# A minibinder against shikimate kinase

Target, shikimate kinase: MKTSIALIGFMGTGKTAVGKVLARKLDKKFIELDAVIEKNAGRSIPEIFRQDGEIRFRELEIEAVRDIATKKDVVIACGGGSILNTINIERLKKESVIICLSASPSVILKRTSRDMDGRPLLNVADREQQIKKLLEFRRPFYNRAADITVNTSRLNIDSVADKILEKLKGHESYHR

Starting binder: MKYKEALKQLEEFLSSKYGPNSSFAKELAKRLRKEAEKLYNSGELSDKQVEFQIWYWIEILSR

In silico complex, binder last:
Amino acid sequence: MKTSIALIGFMGTGKTAVGKVLARKLDKKFIELDAVIEKNAGRSIPEIFRQDGEIRFRELEIEAVRDIATKKDVVIACGGGSILNTINIERLKKESVIICLSASPSVILKRTSRDMDGRPLLNVADREQQIKKLLEFRRPFYNRAADITVNTSRLNIDSVADKILEKLKGHESYHR
Amino acid sequence: MKYKEALKQLEEFLSSKYGPNSSFAKELAKRLRKEAEKLYNSGELSDKQVEFQIWYWIEILSR
Repeated sequence: MKTSIALIGFMGTGKTAVGKVLARKLDKKFIELDAVIEKNAGRSIPEIFRQDGEIRFRELEIEAVRDIATKKDVVIACGGGSILNTINIERLKKESVIICLSASPSVILKRTSRDMDGRPLLNVADREQQIKKLLEFRRPFYNRAADITVNTSRLNIDSVADKILEKLKGHESYHR
Repeated sequence: MKYKEALKQLEEFLSSKYGPNSSFAKELAKRLRKEAEKLYNSGELSDKQVEFQIWYWIEILSR
């Protein structure tokens, strides 16, 4: 029986915020995978990429997942790319129920545009189209990885957490 | 090529995140451009697979 939860999903779906609320509601520890990677490396992820490259980042990601995937009674927020390496998902599934947070391309665009305000490189429609293409490419990976999927497009963070709790009650492999 | 279009998006993303004159963003973009070109020129990945890799980097770096 699994006592841990791993949140996956595209950027802008609220994994960190939902994960913190969910962990509080379940009285479990919250772990952010990217923070573990940065702590283990002693460097930020962009610095790892710049100094050592993507291959080194993937090695560090695999090591971090191996370490946290065995933990019980945790809520893990996973970086968006972690699902693309199947060993990461296989390891997480041993102690965690995998929950995918989804959102429409327009909602993702809205939630992610604040960091790019004042510098439009493409018009809004072009960026939304690119998000749509990337989501379509990612969809089989999310579907294959997820035990449960929750659409966040029309729900606030607290409502998403409550929806997750509701679905977990009916999930046979999960133990509170 | 599709991967070169994605590289333009990555460079624009980094410029937006760190500022248009950031030496850090320029160095990171230069490194990732070299990595993408190496992946494509190796013959091991298609244009579409290299494009996918670049969007993966954007997602990771958008944190």

All structures and outcomes here were computed, and none was confirmed by experiment.

## The binder's helices and their aromatic residues

The first mutant, Gln9Asn/Leu28Glu/Ser62Phe, changed each helix of a starting binder that could not be placed reliably on the target. When it was modeled, the complex was destabilized. Its placement was also uncertain, so no contacts explained the result.

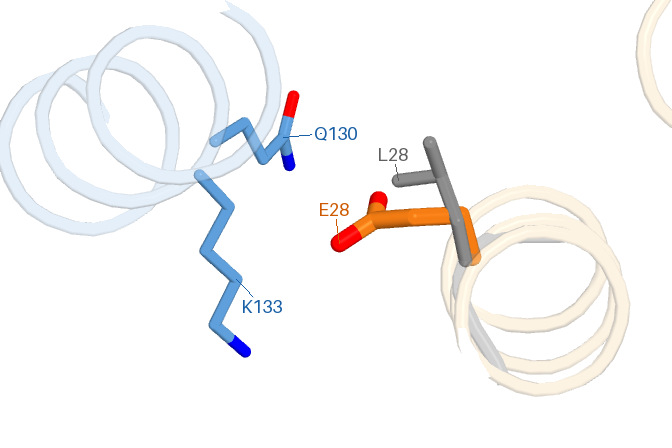
Leu28Glu near target Gln130 and Lys133, with the old binder laid onto the new pose, the old side chain gray, the new one orange and target residues blue. These views use one predicted model apiece and draw its polar contacts as dashes; a bond that most other predictions lack is treated as absent in the text.

Glu51Met/Phe52Asp changed two neighbors in helix 3 of the starting binder. The target was predicted to be bound better, and this mutant became the running best. The binder now had a defined position, with its Asp52 against target Phe137 and its Met51 making no lasting contact. This comparison alone could not separate the two mutations.

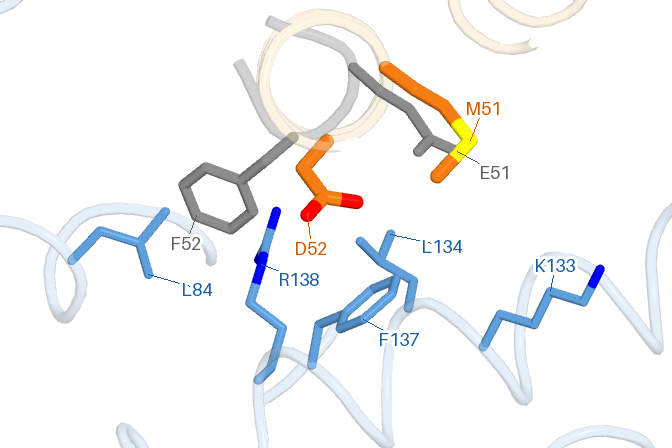
Glu51Met/Phe52Asp with target Lys133, Leu134, Phe137 and Arg138.

Phe24His/Glu27Arg/Tyr56Phe altered three contacting residues. Binder Phe24 had rested on target Pro46, Glu47 and Arg50, binder Glu27 had paired with that arginine, and binder Tyr56 had hydrogen-bonded to target Arg58. Predicted recognition of the target was far poorer, and no reliable pose remained. Charge repulsion, a more polar ring or the missing hydroxyl could each have contributed.

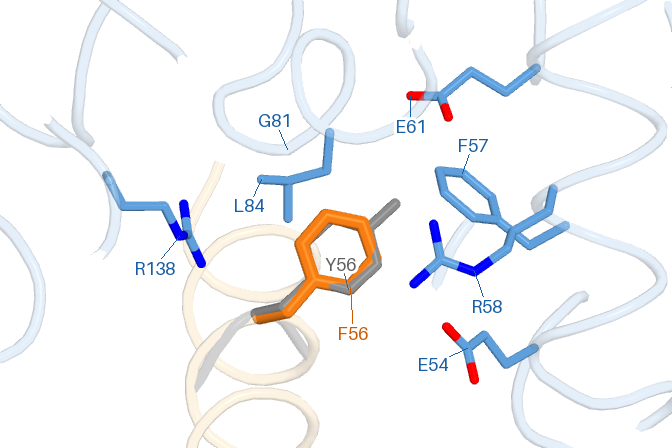
Tyr56Phe, laid onto the earlier pose, with target Phe57, Arg58 and Glu61.

Trp57Arg replaced an indole that lay against target Phe49 and hydrogen-bonded to target Glu54. The complex was predicted to be far looser than with the running best. The mutant could not be placed with confidence, perhaps because a flexible, charged arginine was a poor substitute for the broad ring.

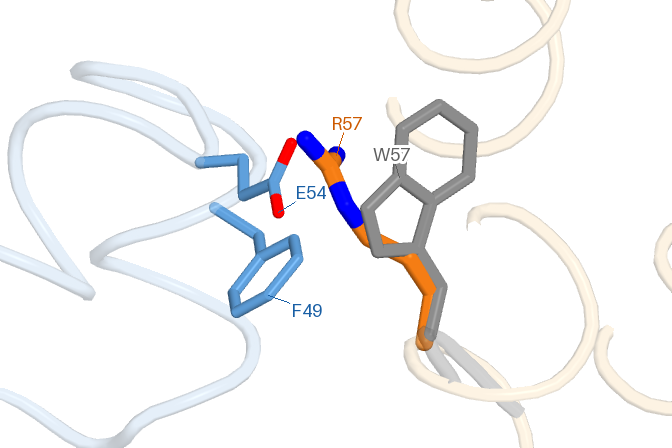
Trp57Arg, laid onto the earlier pose, with target Phe49 and Glu54.

In Gln9Leu/Lys48Tyr/Trp55Lys, only the old tryptophan had made steady contacts, with target Gln130 and Leu134. With these mutations, the modeled binder gripped the target worse. Its position became uncertain; loss of the ring was a plausible cause, though not an isolated one.

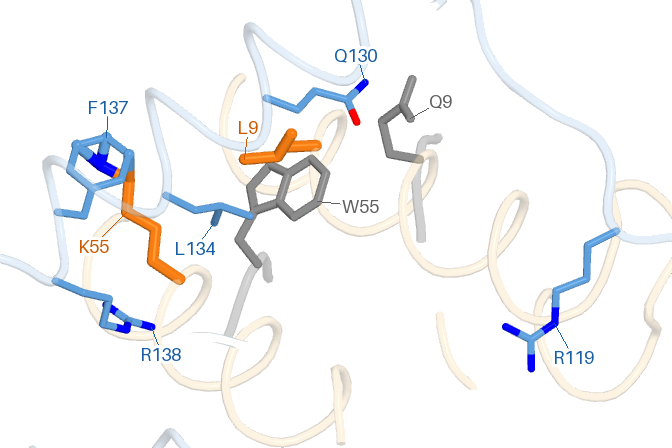
Gln9Leu/Trp55Lys with target Arg119, Gln130 and Leu134.

## Around target Phe49 and the interface rim

Ile60Lys replaced a helix 3 side chain that touched target Phe49 and Phe57. When it was modeled, the complex was greatly stabilized, and the mutant became the running best. The lysine kept both aromatic contacts and added salt bridges to target Asp34 and Glu61. Its hydrocarbon stem probably stood in for isoleucine while its charged tip reached the acids.

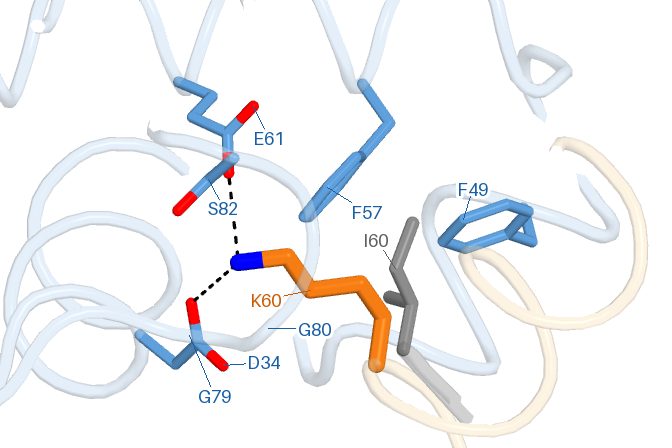
Ile60Lys with target Asp34, Phe49, Phe57 and Glu61.

Glu12Ala/Glu27Ser/Lys48Leu removed charged side chains that had met target Leu121, Arg50 and Phe137, respectively. The target was expected to be bound better, and all three mutations were carried forward. Binder Ala12 had no steady partner, Ser27 touched target Arg50 without the salt bridge, and binder Leu48 stayed on target Phe137. Binder Gln53 and Trp57 also gained hydrogen bonds to target Glu54. Leucine may have suited the aromatic surface better, but no single mutation could be credited.

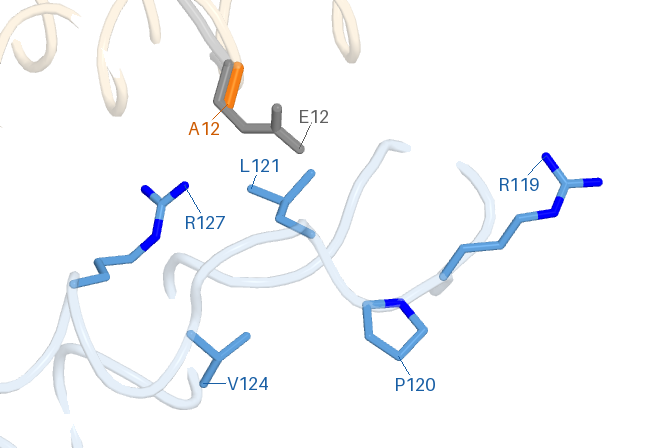
Glu12Ala with target Arg119, Leu121 and Arg127.

Leu28Ala shortened a helix 2 residue nestled against target Pro46, Phe49 and Arg50. In this mutant, computed recognition was poorer. Alanine reached only the arginine, suggesting that leucine's bulk was needed to cover the nonpolar patch.

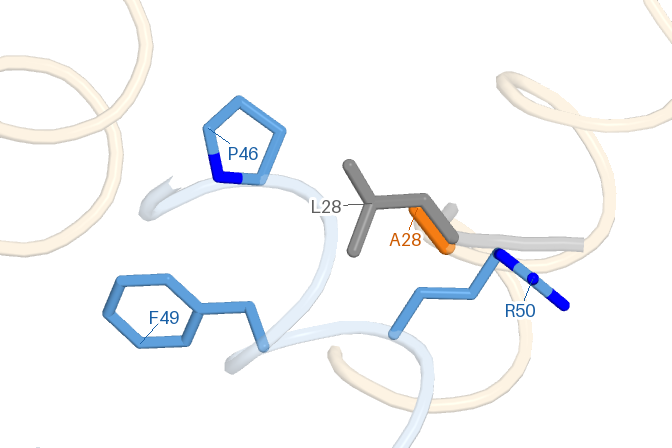
Leu28Ala with target Pro46, Phe49 and Arg50.

Phe13Met changed a helix 1 residue with no persistent target contact. The predicted complex was about as tight as with the running best, which was retained. Methionine found no steady partner either, probably explaining the tolerance.

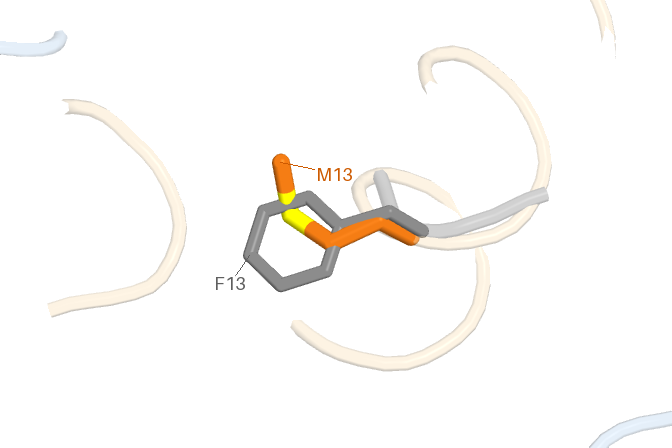
Phe13Met, with no target residue close enough to be drawn.

## Helix 3 and the chain ends

Trp55Phe/Lys60Ile changed two residues of helix 3. The tryptophan had touched target Phe10, Met11, Arg127, Ile131 and Leu134 and hydrogen-bonded to Gln130, while the lysine had bridged target Asp34 and Glu61. The modeled binder gripped the target far worse. Phenylalanine reached only target Gln130 and Leu134, and isoleucine could form no salt bridges. Undoing Ile60Lys probably accounted for part of the loss, leaving the cost of the smaller ring unknown.

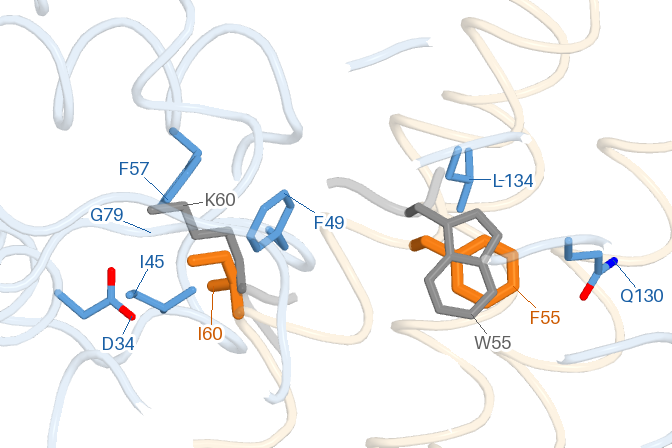
Trp55Phe/Lys60Ile with target Asp34, Ile45, Phe57, Gln130 and Leu134.

Asp52Thr replaced a binder aspartate that by now lay against target Leu134 and Phe137 and paired with Arg138. In the model, the complex was destabilized. Threonine preserved the packing but not the salt bridge, which pointed to the value of a negative charge here.

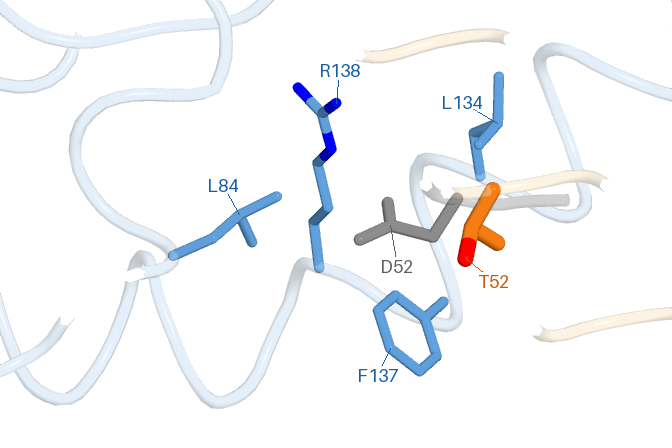
Asp52Thr with target Leu134, Phe137 and Arg138.

Lys2Asp/Gln53Met changed a loop lysine with no steady partner and a glutamine hydrogen-bonded to target Glu54 and Arg58. The target was predicted to be bound about as well as by the running best, and neither mutation was kept. The aspartate formed a salt bridge with target Lys133, while the methionine only grazed the glutamine's former partners. A gain and a loss may have canceled out.

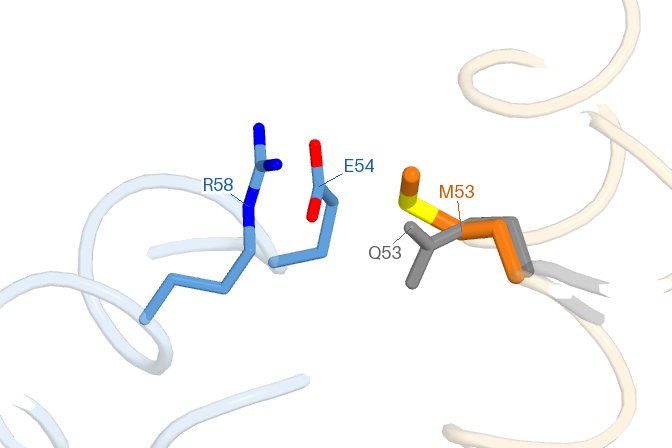
Gln53Met with target Glu54 and Arg58.

Arg63Phe replaced the binder's C-terminal residue, which had formed salt bridges with target Glu32 and Glu38 and touched Asp34 and Ala35. Predicted recognition was essentially intact, and the running best stood. The ring lay against the same residues and target Ile45, so packing may have compensated for the lost charge pairs.

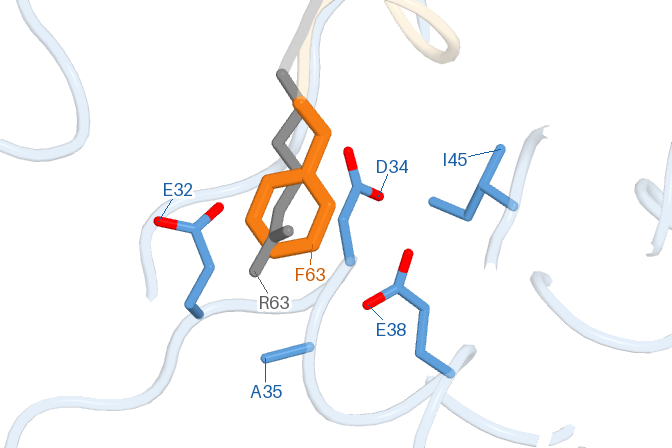
Arg63Phe with target Glu32, Asp34, Ala35, Glu38 and Ile45.

## Along target Arg127 to Arg138

Asp52Phe restored the binder's starting residue in place of the aspartate contacting target Leu134, Phe137 and Arg138. The complex was expected to be far looser than with the running best. The ring touched target Lys133, Leu134 and Phe137, but the salt bridge disappeared, as did hydrogen bonds from binder helix 1 to target Arg127 and Gln130. Bulk probably compounded the loss of charge, and the result suggested that Phe52Asp had driven the earlier gain.

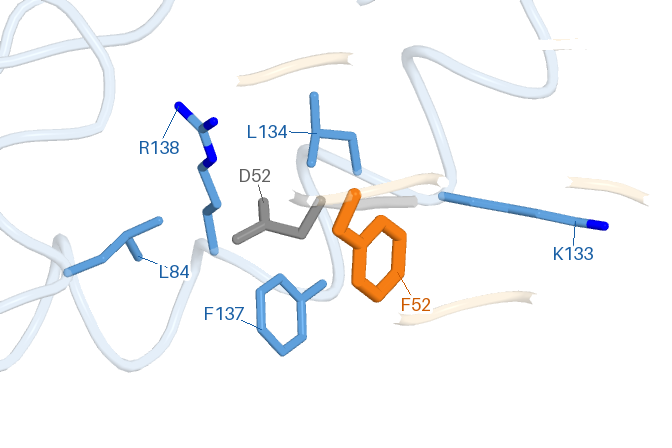
Asp52Phe with target Lys133, Leu134, Phe137 and Arg138.

In Lys2Asp/Gln9Glu/Ser15Ala, only the old glutamine had a steady partner, hydrogen-bonding to target Arg127. The modeled binder gripped the target about the same, and the mutations were not carried forward. Binder Asp2 and Glu9 formed salt bridges with target Lys133 and Arg127, respectively. Such pairs may have gained little over their interactions with water.

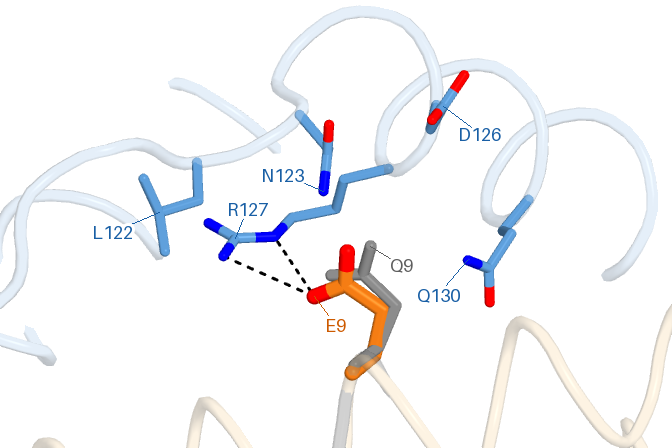
Gln9Glu with target Asp126, Arg127 and Gln130.

Met51Ser shortened a side chain that only brushed target Gln130, Lys133 and Leu134. When it was modeled, the complex was largely unaffected, and methionine was kept. Serine still skimmed target Leu134, consistent with a position that contributed little.

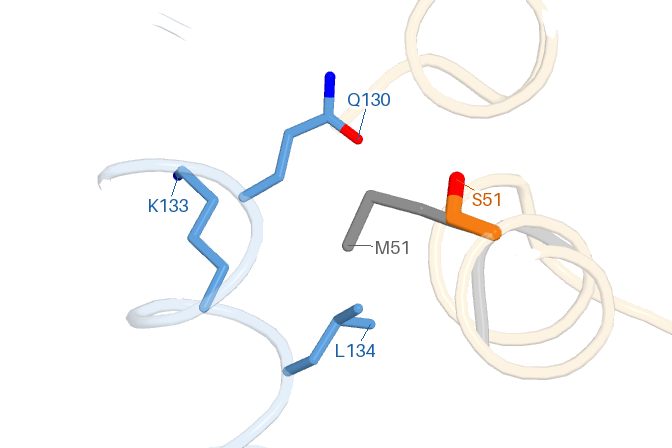
Met51Ser with target Gln130, Lys133 and Leu134.

## The whole interface

The best design overall carried Glu12Ala/Glu27Ser/Lys48Leu/Glu51Met/Phe52Asp/Ile60Lys. It had a confidently modeled interface and was predicted to bind far better than the starting binder.

Final binder: MKYKEALKQLEAFLSSKYGPNSSFAKSLAKRLRKEAEKLYNSGELSDLQVMDQIWYWIEKLSR

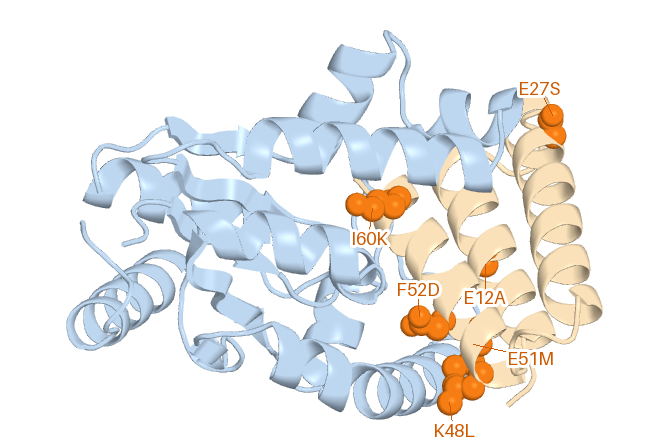
The final complex, with the target pale blue, the binder pale orange and side chains that differ from the start as orange spheres.

The predictions favored a binder whose helix 3 carried the interface with two well-placed charges: lysine at 60, reaching past target Phe49 and Phe57 to Asp34 and Glu61, and aspartate at binder position 52, facing target Arg138. They also favored a bulky nonpolar side chain at binder position 28 and tryptophan at 57, both against target Phe49. Binder Phe24, Trp55 and Tyr56 appeared worth keeping, although each was changed only alongside other residues.

The changes to avoid were neutralizing either key charge, especially with a large ring at 52, trimming Leu28 to alanine, and exchanging the interface tryptophans for basic residues. Binder positions 13, 51 and 63 tolerated the single mutations tried, and extra salt bridges from positions 2 and 9 brought no net predicted gain in the combinations modeled.